Designing a nanobody against a Streptomyces L,D-transpeptidase domain protein

The target is a Streptomyces protein that contains an L,D-transpeptidase catalytic domain, and the sequence used here may be only part of the full protein.

Target sequence: MVPHALRTRLAPLALTAALVGGLAVTTTATAPEAQAAGGGYYLYFKKNSANPTNSRLYLMKSVPKAKDKIIAKYRAGSGNGSTNECARNKGWLPGTTTKNGKYAIEFHRTDYDGVINGYVIKLSDKRCSNGTKRTELFVHSEMKPNGKQGTIESERWDGPNDYYSNGCVKLTPGDIKDLFAKAKRYGWPTTMYVVK

The site considered here combines strands and loops. The strands supply the aromatic rings of Y42, Y44, Y58 and Y193, the nonpolar M60, I70 and V195, and the positively charged K46 and K73. The loops supply the stretch from S62 to D68, the threonines T96 to T98, and K196.

The binder is a 124-residue nanobody, a single antibody domain with three variable loops called CDR1, CDR2 and CDR3. Positions are counted sequentially along each chain, without an antibody numbering scheme.

Starting nanobody: QVQLQQSGGGLVQAGGSLRLSCAASGRTDDLDYMGWFRQAPGKEREFVGGIKLFEGSITYADSVRGRFTISRDDAKATVYLQMNSLKPEDTAVYYCATNRVVDDDDDDTEYDIWGQGTQVTVSS

Modelled complex:
């Protein structure tokens, strides 16, 4: 990826070595990566109103002058069946258009150890349509912090009921590991769009 | 279902201007790209310019760069093609086309929704 015409103005986030060394210089909105290579990557979560646990999470590649390319597609769920995006601890992840459903990806981990464990992608907070703030939003699965299956409910994925959540986006352990492998291979997205 | 309704066009003298509109109706919240194309009699359809609806980036064909401008009104789900300094060579039927970010179709479809076409005639 060597677009010489555009290199002078960009602070490319793809230079992880420079970012690792750079403390505090934080430039959060480096969305222009799509310009640099014609190849930015993003997550796209299309919610299913008829069955929120059977929604779709996509890893997308932005393609200049053409339709964006689907790199991977996964079943994912959000919420406990409720489509009320303002219902804390129940409703699906807020967002109905790419405008109001734009999230920053704050970090990703494979060894997270908290209320949720293992492979996680942390999303920015979001205010829903009535102003209620939704926080602690992740893309995750059910696994132990080391990524393996355990015996308690929060560490075990054993059927379609595990797609229910309090608002986070949940997918199977195999699917989130595949997503991480692809994101590592192609490039980690910094943005997720949530649409209805 | 999405439908595209075109308006504008007509007859204009060389050097003149026209503005074409492409209004999307129906489910418009997951459209990825809006492109403008033209086809002169006996010729293949060619790309004129387009806009990526999420990021807003705009691309023009070399033959129209500097003369044509794409803009949009998100509230009306409408994309415009402002055509200035028109030449007789710009005479064609102009089409807008779009696609969804993802669709229920199996494969990668470039453009699956087209407007009805608008005639632009530039007299010398």
């Amino acid at each position: 990826m060597v677009p010489h015409a555009l290199r002078t103005r960009l602070a490319p986030l793809a230079l992880t070595a420079a970012l690792v060394g750079g403390l505090a210089v934080t430039t959060t909105a480096t969305a222009p990566e799509a310009q640099a290579a014609g190849g930015g990557y993003y997550l796209y979560f299309k919610k299913n109103s008829a069955n929120p646990t059977n929604s779709r999470l996509y890893l997308m590649k932005s393609v200049p002058k053409a339709k964006d390319k689907i790199i991977a597609k996964y079943r994912a769920g959000s919420g406990n069946g409720s489509t009320n995006e303002c219902a804390r601890n129940k409703g699906w992840l807020p967002g109905t258009t790419t405008k109001n459903g734009k999230y920053a990806i704050e970090f990703h981990r494979t060894d997270y150890d908290g209320v949720i464990n293992g492979y996680v992608i942390k999303l920015s907070d979001k205010r829903c349509s009535n102003g209620t703030k939704r926080t602690e939003l992740f893309v995750h699965s059910e696994m132990k912090p080391n990524g393996k299956q355990g015996t308690i409910e929060s560490e075990r994925w054993d059927g379609p009921n595990d797609y229910y959540s309090n608002g986070c986006v949940k997918l199977t352990p195999g699917d989130i590991k595949d997503l991480f492998a692809k994101a590592k291979r192609y490039g980690w997205p910094t943005t997720m769009y949530v649409v209805k | 279902q999405v439908q595209l309704q075109q308006s504008g066009g007509g007859l204009v003298q060389a050097g003149g201007s026209l503005r074409l509109s492409c209004a999307a109706s129906g489910r418009t919240d997951d459209l990825d790209y809006m492109g403008w194309f033209r086809q002169a009699p006996g010729k293949e359809r060619e790309f004129v310019g387009g806009i990526k609806l999420f990021e807003g980036s705009i691309t023009y064909a070399d033959s129209v760069r500097g003369r044509f401008t794409i803009s949009r009104d998100d509230a009306k789900a409408t994309v415009y093609l402002q055509m200035n300094s028109l030449k007789p060579e710009d005479t064609a039927v102009y089409y807008c086309a779009t696609n969804r970010v993802v669709d229920d179709d199996d494969d990668d479809t470039e453009y699956d929704i087209w407007g009805q076409g608008t005639q632009v005639t530039v007299s010398s």

All structures and outcomes described here are computed, and none has been measured in an experiment. The starting nanobody has no reliably predicted position on the target, and it serves as the running best until a mutant improves on it. Every swap is in the nanobody.

1. What does Y to V at position 33, in CDR1, do? The mutant is about level with the running best in the prediction. A large aromatic side chain gives way to a small branched one, but the model cannot place either version with confidence, so there are no dependable contacts to compare. The swap is not kept.

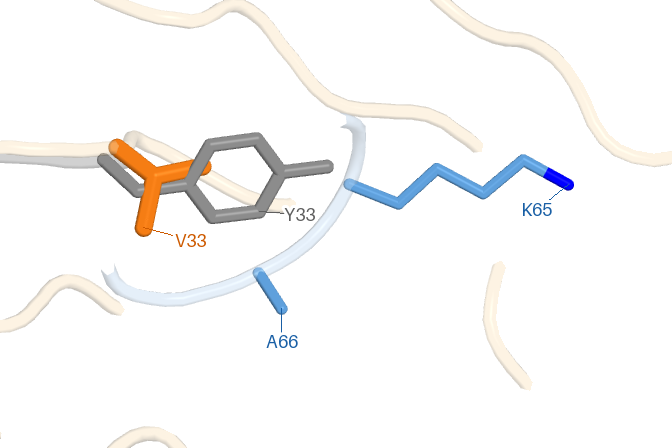
Y to V at position 33 is shown with target K65 and A66, with the old side chain in gray, the new one in orange and target residues in blue. These views use one predicted model apiece and draw its polar contacts as dashes; a bond that most other predictions lack is treated as absent in the text.

2. What happens with K to Y at position 52, in CDR2, together with R to Y at position 100, in CDR3? Predicted binding is weaker. Both swaps replace a flexible, positively charged side chain with an uncharged ring. The pose is uncertain before and after, and the loss cannot be assigned to either swap. Both are dropped.

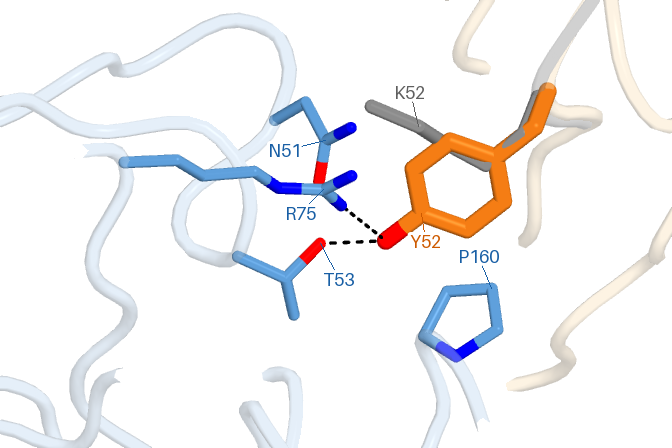
K to Y at position 52 is shown with target N51, T53, R75 and P160, with the old binder laid onto the new pose.

3. How does K to L at position 52 fare on its own? It comes out behind in the prediction. Leucine offers nonpolar surface but cannot make the hydrogen bonds or salt bridges open to lysine. With no trustworthy pose, contacts cannot show whether that is the cause. K52 stays.

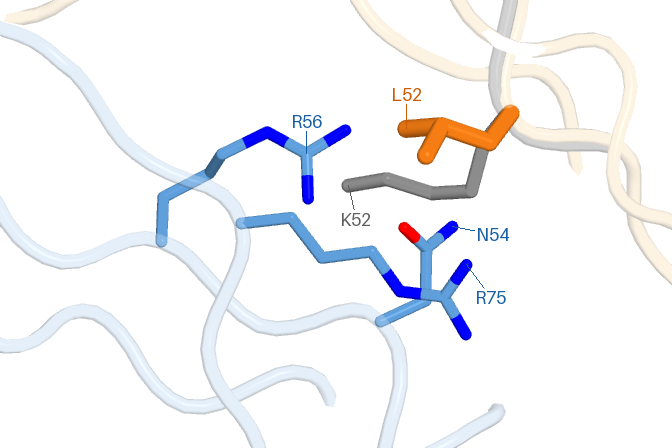
K to L at position 52 is shown with target N54, R56 and R75, with the old binder laid onto the new pose.

4. And K to Q at position 52? Predicted binding is weaker again, and the placement remains uncertain. Glutamine can donate hydrogen bonds, so polarity alone seems not to be enough. Tyrosine, leucine and glutamine all lack lysine's positive charge, which suggests that the charge is useful here. The starting nanobody remains the running best.

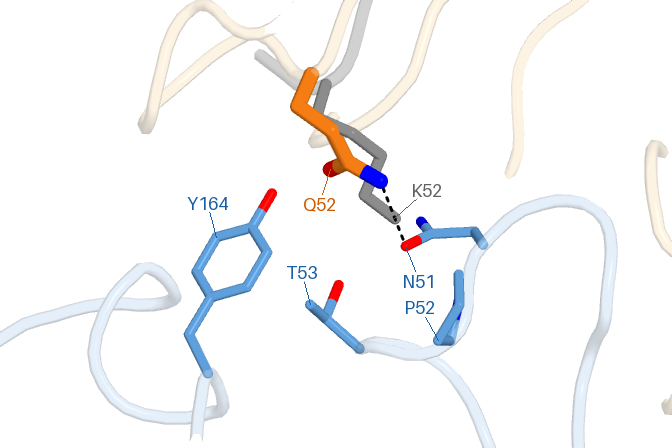
Q replaces K at position 52, shown with target N51, P52, T53 and Y164 and with the old binder laid onto the new pose.

5. What is the effect of R to D at position 100? The mutant falls behind the running best in the prediction. The swap reverses a charge in a CDR3 that already holds six consecutive aspartates, and more negative charge might disturb the loop. That is only a guess, since neither version docks convincingly. R100 is retained.

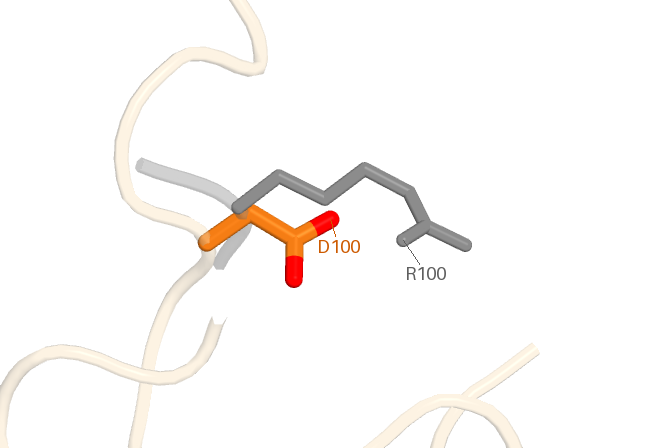
R to D at position 100 is shown, with no target residue near enough to be drawn.

6. How does D to F at position 103, in CDR3, compare? Predicted binding is weaker. A large nonpolar ring replaces the first aspartate of the acidic run, yet the nanobody still finds no definite position on the target. Contacts cannot explain the result, and the swap is discarded.

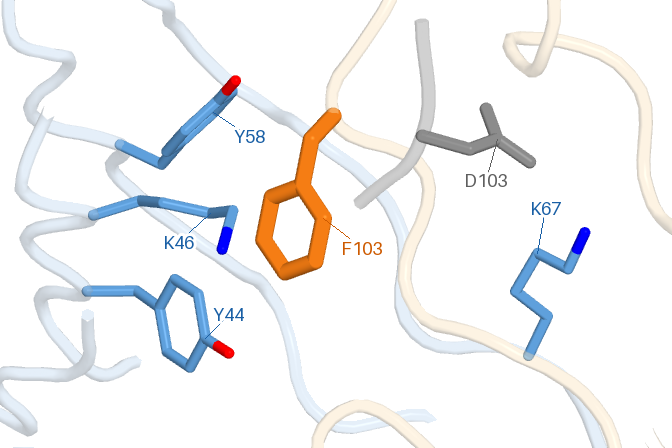
D to F at position 103 is shown with target Y44, K46, Y58 and K67.

7. What does Y to I at position 33 do? This mutant comes out ahead in the prediction. The model now places the nanobody with confidence, and I33 rests against target K65 and A66. Isoleucine suits the methyl group of an alanine and the hydrocarbon stem of a lysine. Since valine made no real difference, simply removing the tyrosine does not seem sufficient, and the slightly longer reach of isoleucine may be what matters. The mutant becomes the running best, and I33 is carried forward.

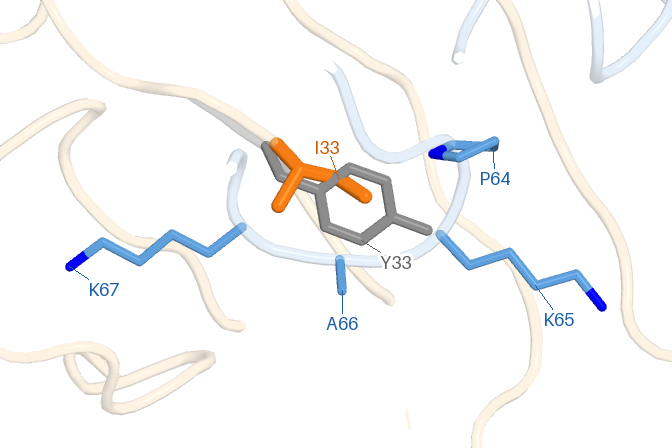
Y to I at position 33 is shown with target P64, K65, A66 and K67.

8. What follows from V to P at position 101, in CDR3? The prediction is essentially unchanged. V101 lies against the ring of target Y44, and proline does the same. Both side chains are small and nonpolar, and in this design the stiffer backbone of proline seems to bring neither gain nor cost. V101 stays.

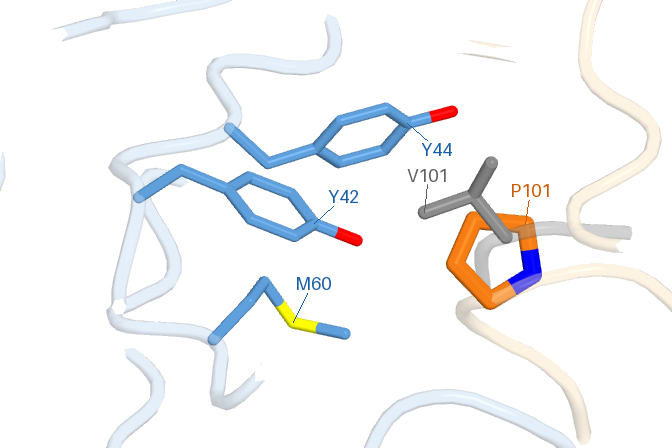
V to P at position 101 is shown with target Y42, Y44 and M60.

9. How does E to T at position 55, in CDR2, fare alongside D to K at position 104, in CDR3? The pair comes out behind in the prediction. The nanobody's E55 forms a hydrogen bond with target S62, whereas the shorter threonine keeps no consistent contact. Position 104 has no lasting contact with the target as either aspartate or lysine. The lost hydrogen bond is the visible difference, but this mutant cannot show which swap is responsible. Neither is kept.

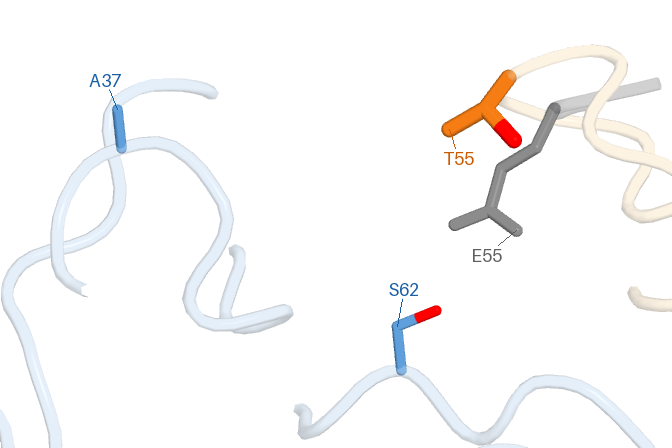
E to T at position 55 is shown with target A37 and S62.

10. What about D to N at position 32, in CDR1, combined with D to K at position 104? Predicted binding is much stronger. The nanobody's D32 sits against target D68 and hydrogen-bonds to its backbone, which brings two negative charges close together. Asparagine has nearly the same shape without the charge. It keeps the packing and the backbone bond, and adds a hydrogen bond to the D68 side chain. K104 still makes no stable contact, while the nanobody's D106 gains packing against target I70. Turning a repulsion into a hydrogen bond is the likeliest explanation, although neither swap is tested alone and K104 could help indirectly. Both enter the running best.

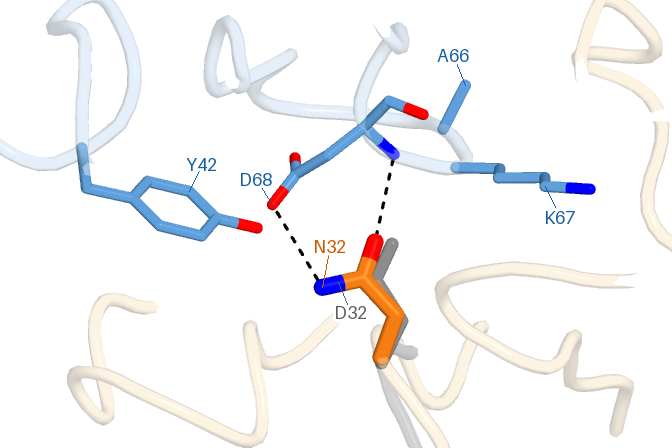
D to N at position 32 is shown with target Y42, A66, K67 and D68.

11. What happens with F to V at position 54 and E to M at position 55, both in CDR2? Predicted binding is weaker. The ring of F54 lies against target Y42, Y44, T98 and Y193. Valine gains a backbone hydrogen bond to Y193 and keeps most of this packing, but no longer reaches Y44. Methionine gives up the hydrogen bond to target S62 and instead touches A36, A37, G40 and Y42. Elsewhere, the nanobody's I33 and Y111 lose contact with target A66, and its D106 loses a salt bridge to target K73. The new contacts apparently do not make up for these losses, though the blame cannot be divided between the swaps. Both are set aside.

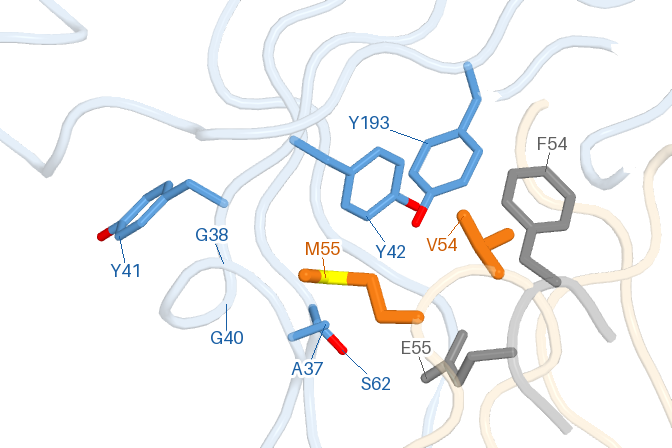
F to V at position 54 and E to M at position 55 are shown with target residues including A37, G40, Y42, S62 and Y193.

12. How does E to D at position 110, in CDR3, compare? The mutant moves ahead in the prediction. E110 only grazes target K67, while D110 settles against target A66. The charge is the same and the side chain is one carbon shorter, so the gain probably comes from a closer fit to this target loop. D110 joins the running best.

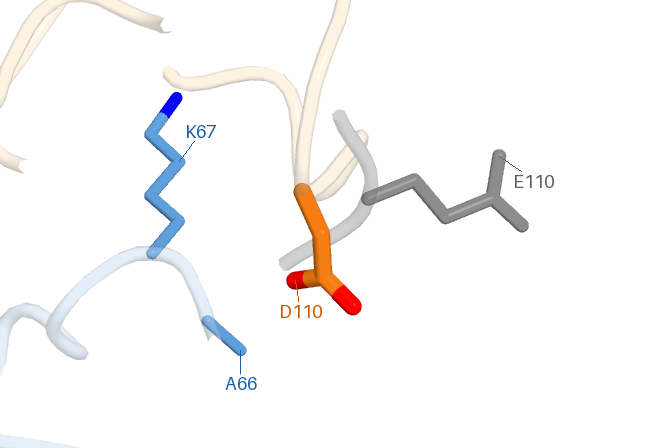
E to D at position 110 is shown with target A66 and K67.

13. What does V to P at position 101 do in the current running best? This time it comes out behind in the prediction. The pose shifts, and proline lies against target M60 and I70, where valine touches Y44. The nanobody's F54 trades target Y193 for M60, its V102 trades Y58 for K67, and its E55 gains contact with Y193. An unfavorable approach between the nanobody's R27 and target K46 disappears, but that does not rescue the mutant. Pulling nonpolar side chains away from the target's tyrosines may be the cost. A swap that is neutral in one design, as in mutant 8, can thus be harmful in another. V101 is kept.

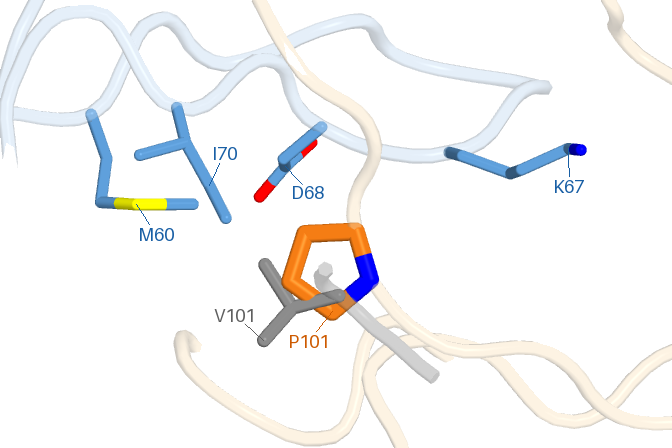
V to P at position 101 is shown with target M60, K67, D68 and I70, with the old binder laid onto the new pose.

14. How does E to T at position 55 fare by itself? Predicted binding is about the same. The hydrogen bond to target S62 goes, T55 just brushes target Y193, and the nanobody's D29 picks up contact with target T97. The S62 bond therefore looks dispensable in this design, which cautions against blaming mutant 9 on its loss alone. The running best keeps E55.

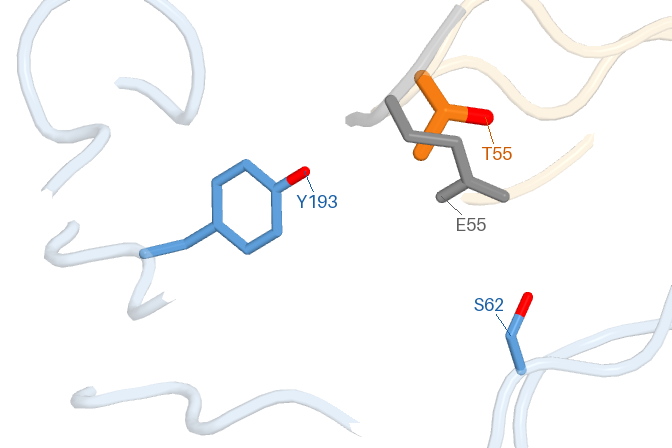
E to T at position 55 is shown with target S62 and Y193.

15. What is the effect of D to W at position 110? Predicted binding is weaker. Aspartate fits against target A66, but the much larger tryptophan holds no consistent contact with the target. The nanobody's D108 gains a backbone hydrogen bond to target K67, apparently too little to compensate. With aspartate ahead of both glutamate and tryptophan, this position seems to suit a short side chain. D110 stays.

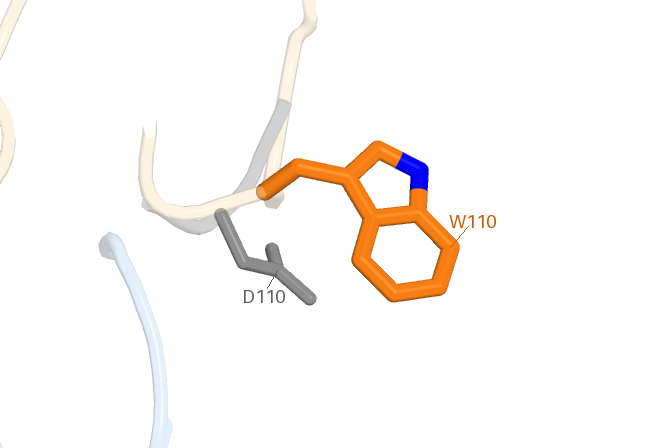
D to W at position 110 is shown, with no target residue close enough to appear.

The best design overall is mutant 12. It carries D to N at position 32, Y to I at position 33, D to K at position 104 and E to D at position 110. It is far ahead of the starting nanobody in the prediction, and its interface is modelled with confidence.

Final nanobody: QVQLQQSGGGLVQAGGSLRLSCAASGRTDDLNIMGWFRQAPGKEREFVGGIKLFEGSITYADSVRGRFTISRDDAKATVYLQMNSLKPEDTAVYYCATNRVVDKDDDDTDYDIWGQGTQVTVSS

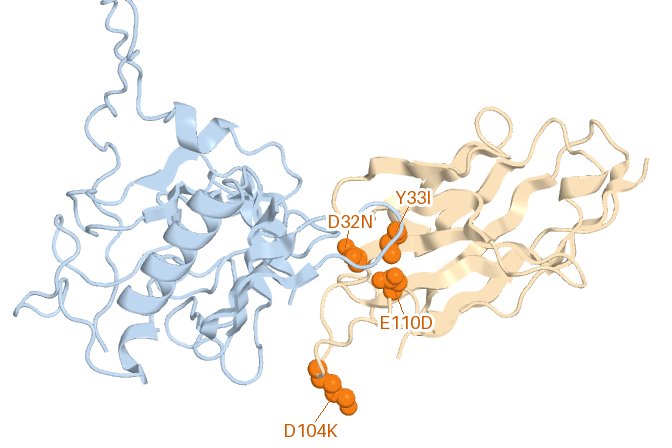
The whole final complex is shown with the target in pale blue, the nanobody in pale orange and the side chains that differ from the start as orange spheres.

The predictions favor a binder that closely surrounds the target loop from S62 to D68. On the nanobody, that means isoleucine at position 33 against target K65 and A66, and a short aspartate at position 110 against A66. Target D68 appears to suit neutral or positive partners: N32 hydrogen-bonds to it, and K52 forms a salt bridge with it while also bonding to the backbone of V63 and A66. That arrangement may explain why every mutant lacking K52 falls behind, although those mutants have uncertain poses. The nanobody's F47, T59, N99, D107 and Y111 add contacts around target K65 and K67, but are not tested by swaps.

On the target's strands, the predictions favor nonpolar side chains against the tyrosines. The nanobody's F54 meets Y42, Y44 and Y193, its V101 meets Y44, and its V102 meets Y44, Y58 and I70. At the edge, its acidic D106 pairs with target K73. Position 55 tolerates threonine in the best design, and the contribution of K104 is unresolved.

The predictions argue against losing the positive charge at position 52, putting bulk at position 110, or using proline at position 101 in the best design. More tentatively, they argue against placing an acid beside target D68, shrinking F54, or putting aspartate at position 100 or phenylalanine at position 103.